Biochemist: The target is a nucleotidyltransferase domain-containing protein from Flavobacterium.

Target sequence: MKNFEIYTKWISDNINSENFLLAFVFGSVVRNVENPNDCDLLLVTKLQTNSDLWKLMRMENEVLKQKFYTNFELELSIQLLSEEEFSEDLSFIKLTLKSPKILLINKLNIK

Starting nanobody, numbered sequentially along the chain: DVQLVESGGGLVQPGGSLRLSCAASESTLSKYYNAWYRQGPGEQRELVAVIGRYGNLYYADSVKGRFTISRDNAKNMVYLLMSNLRPEDTAVYYCNRLGSTPWGQGTQVTVSS

Structure prediction before any mutation:
Amino acid sequence: MKNFEIYTKWISDNINSENFLLAFVFGSVVRNVENPNDCDLLLVTKLQTNSDLWKLMRMENEVLKQKFYTNFELELSIQLLSEEEFSEDLSFIKLTLKSPKILLINKLNIK
Amino acid sequence: DVQLVESGGGLVQPGGSLRLSCAASESTLSKYYNAWYRQGPGEQRELVAVIGRYGNLYYADSVKGRFTISRDNAKNMVYLLMSNLRPEDTAVYYCNRLGSTPWGQGTQVTVSS
Repeated sequence: MKNFEIYTKWISDNINSENFLLAFVFGSVVRNVENPNDCDLLLVTKLQTNSDLWKLMRMENEVLKQKFYTNFELELSIQLLSEEEFSEDLSFIKLTLKSPKILLINKLNIK
Repeated sequence: DVQLVESGGGLVQPGGSLRLSCAASESTLSKYYNAWYRQGPGEQRELVAVIGRYGNLYYADSVKGRFTISRDNAKNMVYLLMSNLRPEDTAVYYCNRLGSTPWGQGTQVTVSS
């Protein structure tokens, strides 16, 4: 039984797939590290950065993190990107995309 | 596919109030962001209010303090309570899940003396 599957299933059931273009889990949880420090989640949305709507989504993510911790006693670390930010050639994004990951939402058809 | 149906519009005098209703065809409103938009004559559709999955709220600056979005999960309804209405609030109002659902016919609100 794979430990990360309980995390990824919970996240899939608790995020709004209609408003995200991409969602995946990466980092130590995916590498099956025996005692991961956190669960890393990347989210890409079509919403513009620095808007009040962006702030609403960040507040919603804080509640998601609290609920995850209550269920698993593990921190959920969330990176929220706009589509524009995701398309930028940033080293963090490039390294994360090359790493093992579990795709939850893939409207951008990444590999 | 979910269908969202708007109702509750009408003719009202400036300073008046209306409550718009949005009925969903399925009982999973709490899983989604729910939003109201409006489109005035000759204008582009604009976002008015959002209620997030966990109840966090957004309002456009033009309606802050006058409009209230709410949700009743048991009745599968989203509401927009509009108070202190102004002629510039005249528009067709639509509910949607932040642009991710088909647009309904909307409900007309007309604020006129």

Structural biologist: All structures and outcomes here come from computational predictions, not from experiments.

Biochemist: What does V50L do in the first trial?

Structural biologist: The binder's V50, in CDR2, rests against target L53 and L56. With leucine, predicted binding is greatly reduced. No reliable pose emerges, so I can only infer that the larger side chain fits poorly against these helical residues. The starting design remains our reference, the best so far, on which each trial builds.

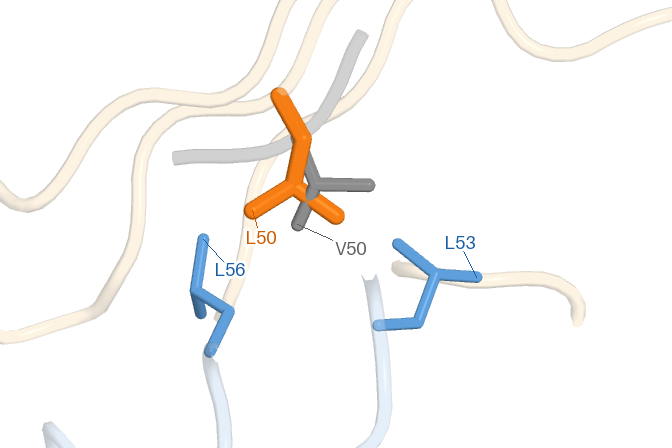
V50L beside target L53 and L56, with the old side chain gray, the new one orange and target residues blue. Here and below, any dashes link polar atoms that lie close in one sampled model; some don't hold up in repeat predictions, and the text doesn't count them.

Biochemist: What about G52S, L57I and S100P together?

Structural biologist: Binder G52 grazes target L56 and E60, binder L57 grazes L56, and S100 in CDR3 packs against and hydrogen-bonds to target E18. The variant ranks far lower and cannot be placed with confidence. Proline removes a hydroxyl and constrains the backbone, but any of the three substitutions could be responsible.

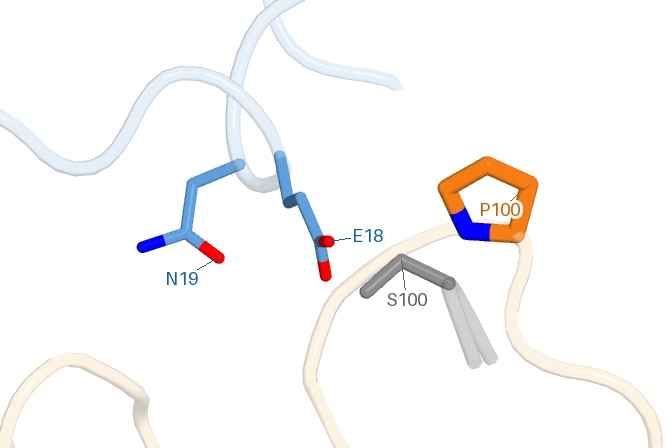
S100P with target E18 and N19.

Biochemist: How does the trial with Y33T, Y54A and G55K fare?

Structural biologist: Y33, in CDR1, lies against target L56, M57 and E60. In CDR2, Y54 contacts target E60, V63, L64 and K67, with hydrogen bonds to E60 and the N14 backbone, while G55 brushes E60. The predicted effect is strongly negative, leaving no dependable pose. Removing two aromatic rings plausibly costs much of the packing, though the lysine may also matter.

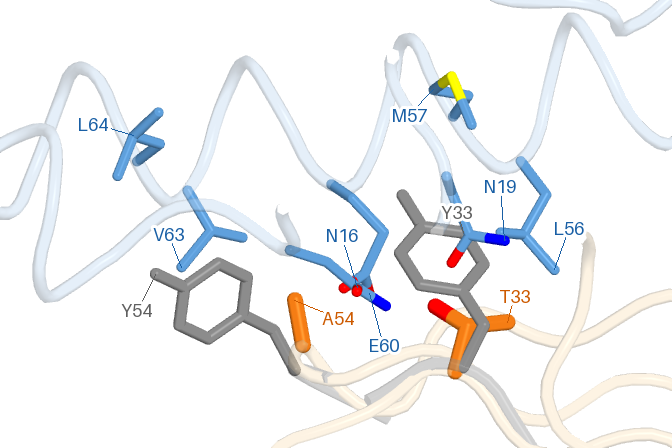
Y33T and Y54A overlaid on the reference pose, near target L56, M57, E60, V63 and L64.

Biochemist: And V50Y, N56R and S100T?

Structural biologist: Binder V50 meets target L53 and L56, and S100 bonds to target E18. N56, in CDR2, touches target M59 and E60, hydrogen-bonding to E60 through both backbone and side chain. This combination is predicted to bind far more weakly. Its placement is uncertain; two bulkier CDR2 residues might crowd the target helix.

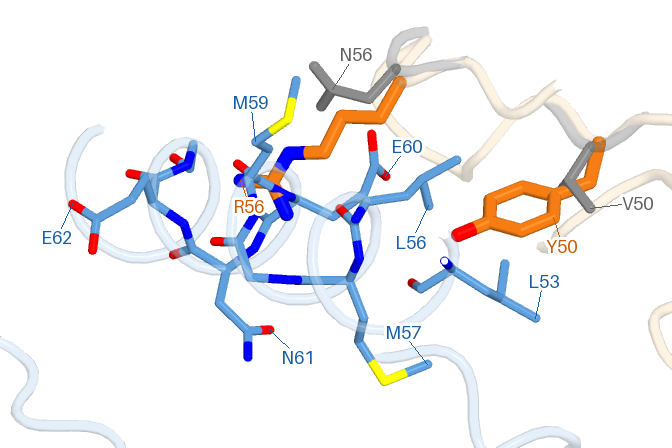
N56R and V50Y overlaid on the reference pose, near target L53, L56, M59 and E60.

Biochemist: What happens with Y33F alone?

Structural biologist: That binder tyrosine sits on target L56, M57 and E60. Predicted binding is reduced. Phenylalanine touches the same residues, so the contacts don't explain the drop. The hydroxyl's extra reach or polarity may be useful.

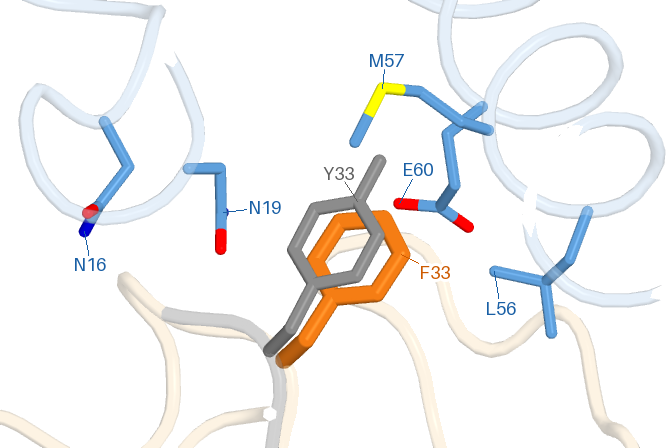
Y33F among target N16, N19, L56, M57 and E60.

Biochemist: How about G55P with L98N?

Structural biologist: Both binder residues make only glancing contacts, G55 with target E60, and L98, in CDR3, with target N19 and L53. The pair ranks far lower, without a trustworthy pose. Proline may distort CDR2, or asparagine may remove useful hydrophobic surface.

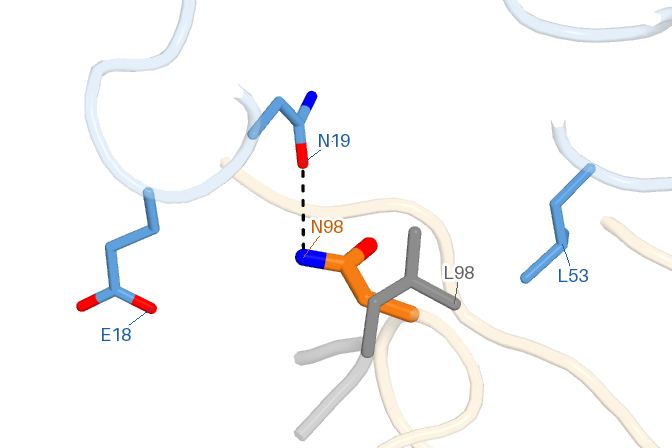
L98N with target E18, N19 and L53.

Biochemist: And G55K by itself?

Structural biologist: The binder's glycine only skims target E60. The variant is predicted to bind much worse, and no convincing complex forms in the model. Glycine permits backbone shapes that other residues resist, so the loop may depend on it. This substitution alone could account for the earlier loss with Y33T and Y54A.

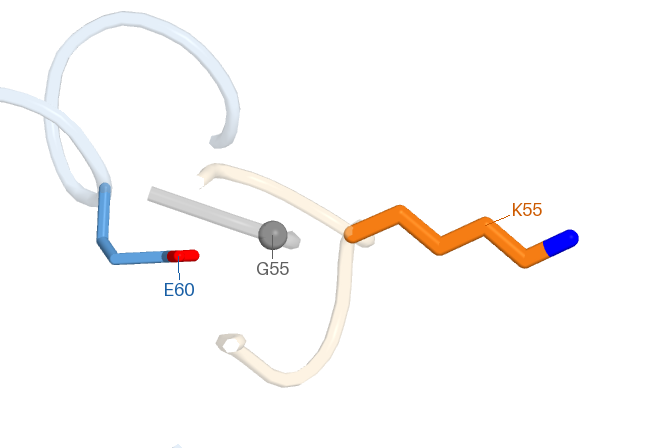
G55K beside target E60.

Biochemist: What does N56F do?

Structural biologist: Binder N56 lies against target M59 and E60, with its amide hydrogen-bonded to E60. Predicted binding is improved, and N56F joins the reference. The ring gives up the amide's bond but keeps the backbone one and spreads across target L56, M59, E60 and V63. Covering this largely hydrophobic patch probably outweighs the loss. Binder G55 also gains a backbone hydrogen bond to E60, and binder Y58 a hydrogen bond to target N50.

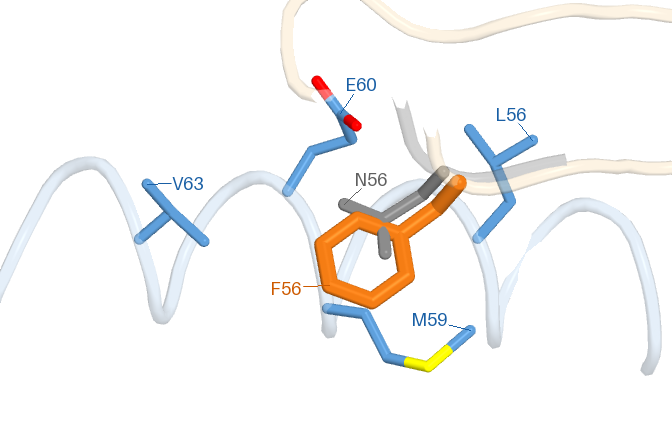
N56F against target L56, M59, E60 and V63.

Biochemist: What comes of V50K, Y54V and Y58M?

Structural biologist: All three are in CDR2. V50 now touches target L56; Y54 covers target E60, V63 and K67; and Y58 lies on target D52 and L53 while bonding to N50. Predicted binding is sharply reduced, and the pose is unresolved. A charge beside a target leucine and the loss of two rings are both plausible causes.

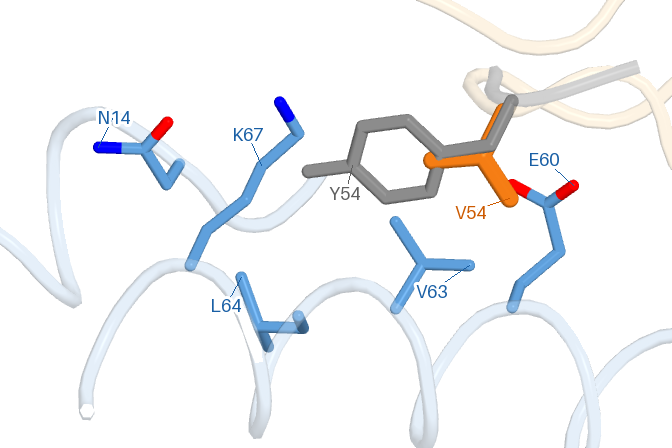
Y54V overlaid on the reference pose, with target N14, E60, V63, L64 and K67.

Biochemist: And Y33W with L57T?

Structural biologist: In this reference, binder Y33 contacts target L56 and E60, while binder L57 hardly reaches L56. The variant is predicted to bind more tightly, so both substitutions carry forward. W33 spans target N19, L56, M57 and E60, T57 stays peripheral, and binder V50 shifts its contact from target L56 to L53. The broader ring is the likelier contributor, although this trial doesn't separate the two.

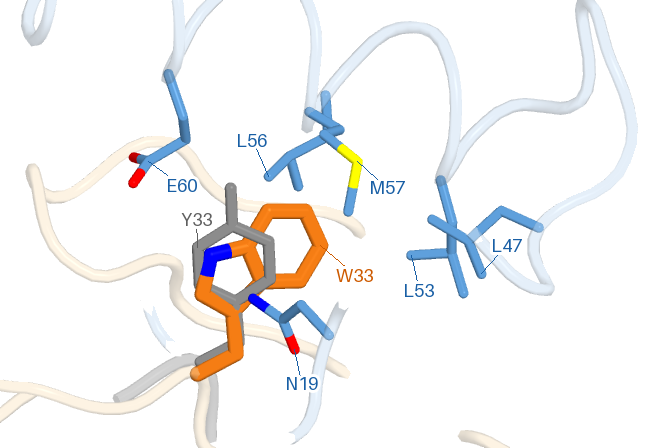
Y33W among target N19, L47, L53, L56, M57 and E60.

Biochemist: How do L98Q and S100G compare with that reference?

Structural biologist: Binder L98 lightly touches target N19, and S100 has its packing and hydrogen bond with target E18. The design ranks lower. Q98 only grazes target N19 and L53, G100 loses the hydrogen bond, and binder R97 stops packing against E18. CDR3 seems to surrender contacts without gaining much in return.

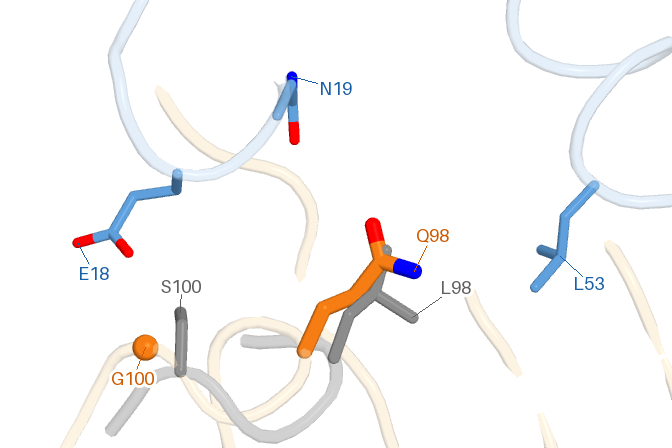
L98Q and S100G with target E18, N19 and L53.

Biochemist: What about G55Y and S100D?

Structural biologist: Binder G55 bonds through its backbone to target E60, and S100 through its side chain to target E18. Here the predicted effect is negative. Both hydrogen bonds disappear, although D100 still touches E18 and forms a salt bridge with target K46. That new charge pair apparently cannot make up for the losses.

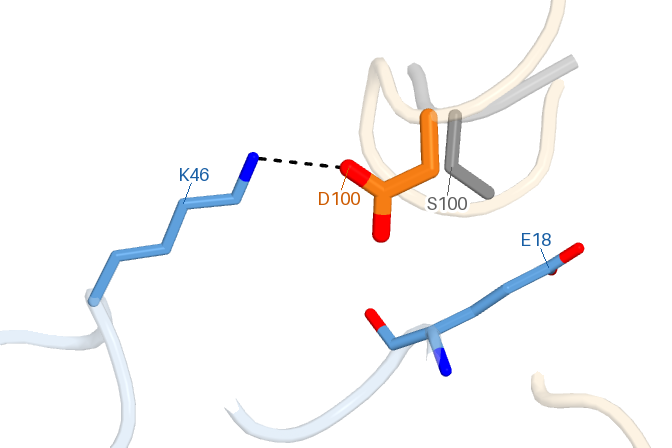
S100D with target E18 and K46.

Biochemist: And the trial combining R53Y, Y58R and S100D?

Structural biologist: R53, in CDR2, packs against and hydrogen-bonds to target N14, while its backbone bonds to E60. Binder Y58 covers target D52 and L53, and S100 engages target E18. This variant is predicted to bind far worse. Y53 loses N14, R58 trades target L53 for L56, and D100 pairs with target K46 but sits near the like-charged E18. Binder G55 and F56 also lose their backbone bonds to E60. A disturbed CDR2 and charge repulsion may together outweigh the contacts that binder W33 gains.

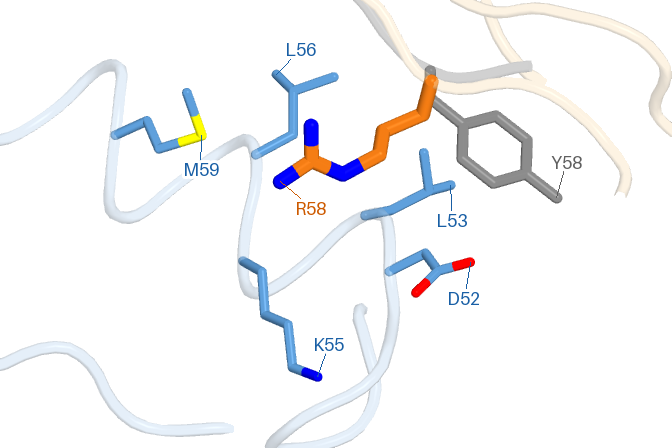
Y58R near target D52, L53, K55, L56 and M59.

Biochemist: What do L29V, L98Y and S100G do?

Structural biologist: L29, in CDR1, has no consistent target contact; binder L98 brushes target N19, and S100 bonds to target E18. The design ranks higher and becomes the reference, with all three substitutions. Y98 settles against target L53, V29 still makes no steady contact, and the binder's hold on E18 loosens. Framework K64 gains a salt bridge to target D52, though the binder's acidic D61 also lies near D52. Since S100G also appeared in a lower-ranked design, I suspect the new aromatic packing helps, but its contribution isn't isolated.

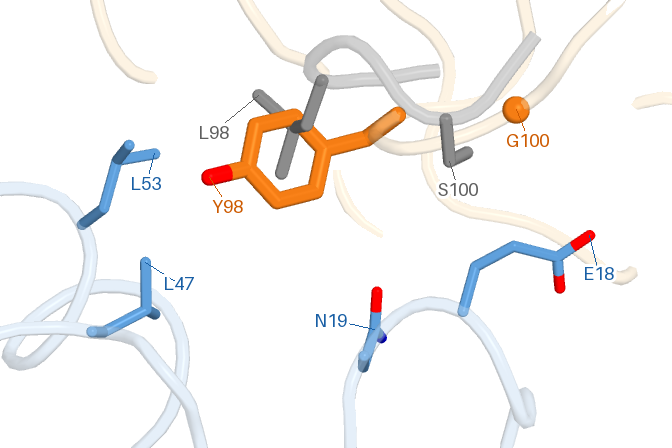
L98Y and S100G with target E18, N19, L47 and L53.

Biochemist: How does F56R with Y58I turn out?

Structural biologist: Binder F56 covers target L56, M59, E60 and V63, and Y58 meets target D52 and L53. The pair is predicted to bind more weakly. I58 keeps the same partners, but R56 retains only L56 and M59. Backbone bonds to E60 vanish at binder positions 54 and 56, and binder R53 loses target N14. A flexible, charged side chain probably covers this patch less well than a ring.

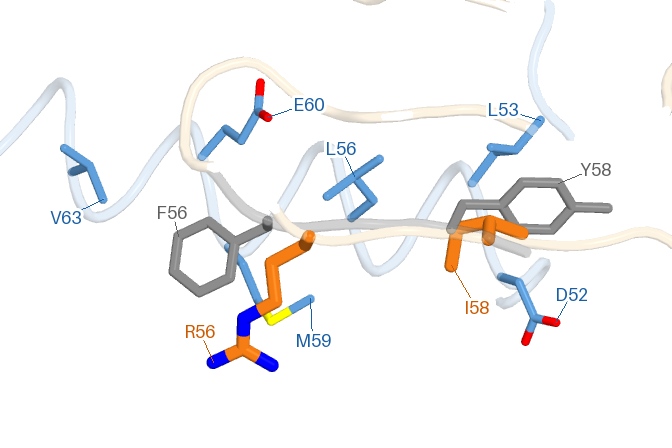
F56R and Y58I along target D52, L53, L56, M59, E60 and V63.

Biochemist: What about W33L?

Structural biologist: The binder's tryptophan rests on target N19, L56, M57 and E60. Predicted binding is greatly reduced. Leucine scarcely reaches the first three and loses E60, and new hydrogen bonds elsewhere don't compensate. As a single substitution, it suggests that being hydrophobic is insufficient here and that the large, flat ring matters.

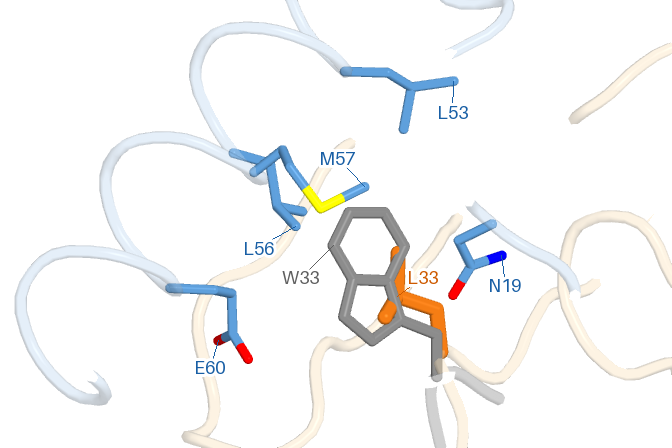
W33L among target N19, L53, L56, M57 and E60.

Biochemist: And W33L together with R97A?

Structural biologist: W33 has the contacts just described, while R97, in CDR3, now only grazes target E18. The variant ranks far lower than the reference. L33 packs only against target N19, A97 has no stable contact, and the salt bridge to target D52 is lost. Binder Y32 and L47 pick up target E18 and L53, respectively. Losing the tryptophan could explain the drop, so this says little about R97A itself.

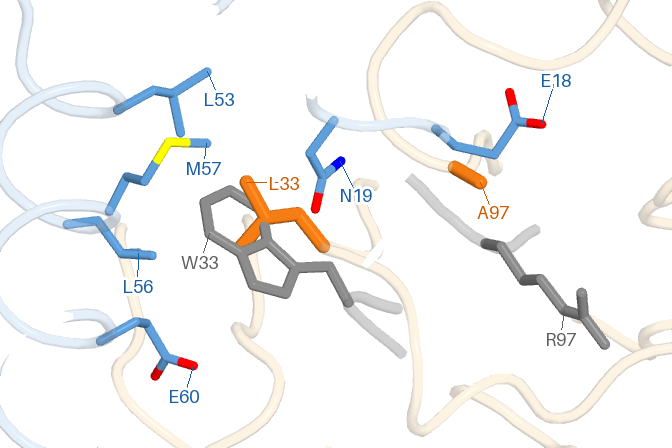
W33L and R97A with target E18, N19, L53, L56, M57 and E60.

Biochemist: Which design is best overall?

Structural biologist: The one carrying L29V, Y33W, N56F, L57T, L98Y and S100G. It ranks far higher than the start, and its interface is confidently predicted.

Final sequence: DVQLVESGGGLVQPGGSLRLSCAASESTVSKYWNAWYRQGPGEQRELVAVIGRYGFTYYADSVKGRFTISRDNAKNMVYLLMSNLRPEDTAVYYCNRYGGTPWGQGTQVTVSS

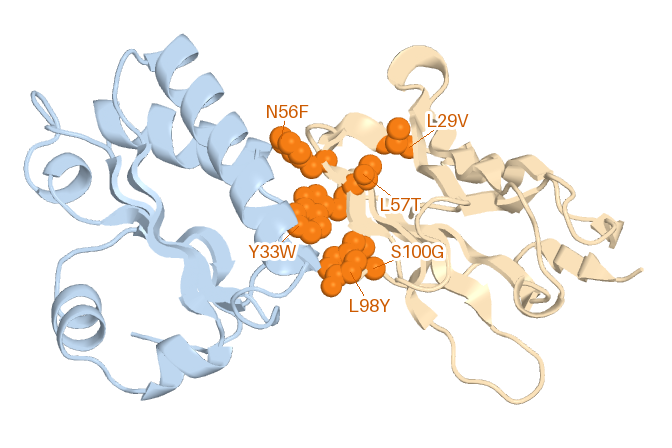
The whole final complex, with the target pale blue, the binder pale orange and side chains that differ from the start as orange spheres.

Biochemist: So what does this target want from a binder?

Structural biologist: The predictions favor aromatic side chains over the target's helical surface from L53 to K67. The clearest cases are tryptophan at binder position 33, across target N19, L56, M57 and E60, and phenylalanine at 56, across target L56, M59, E60 and V63. Binder tyrosines at 54, 58 and 98 extend that cover, though they change only in combined trials. The favored pose also holds target E60 with backbone hydrogen bonds from binder residues 53 to 56, while binder R53 reaches target D13 and N14. A hydrogen bond to target E18 appears dispensable.

In the binder, the predictions favor keeping glycine at 55 and a compact valine at 50. They argue against smaller side chains at 33, lysine at 55, leucine at 50 and, less certainly, arginine at 56.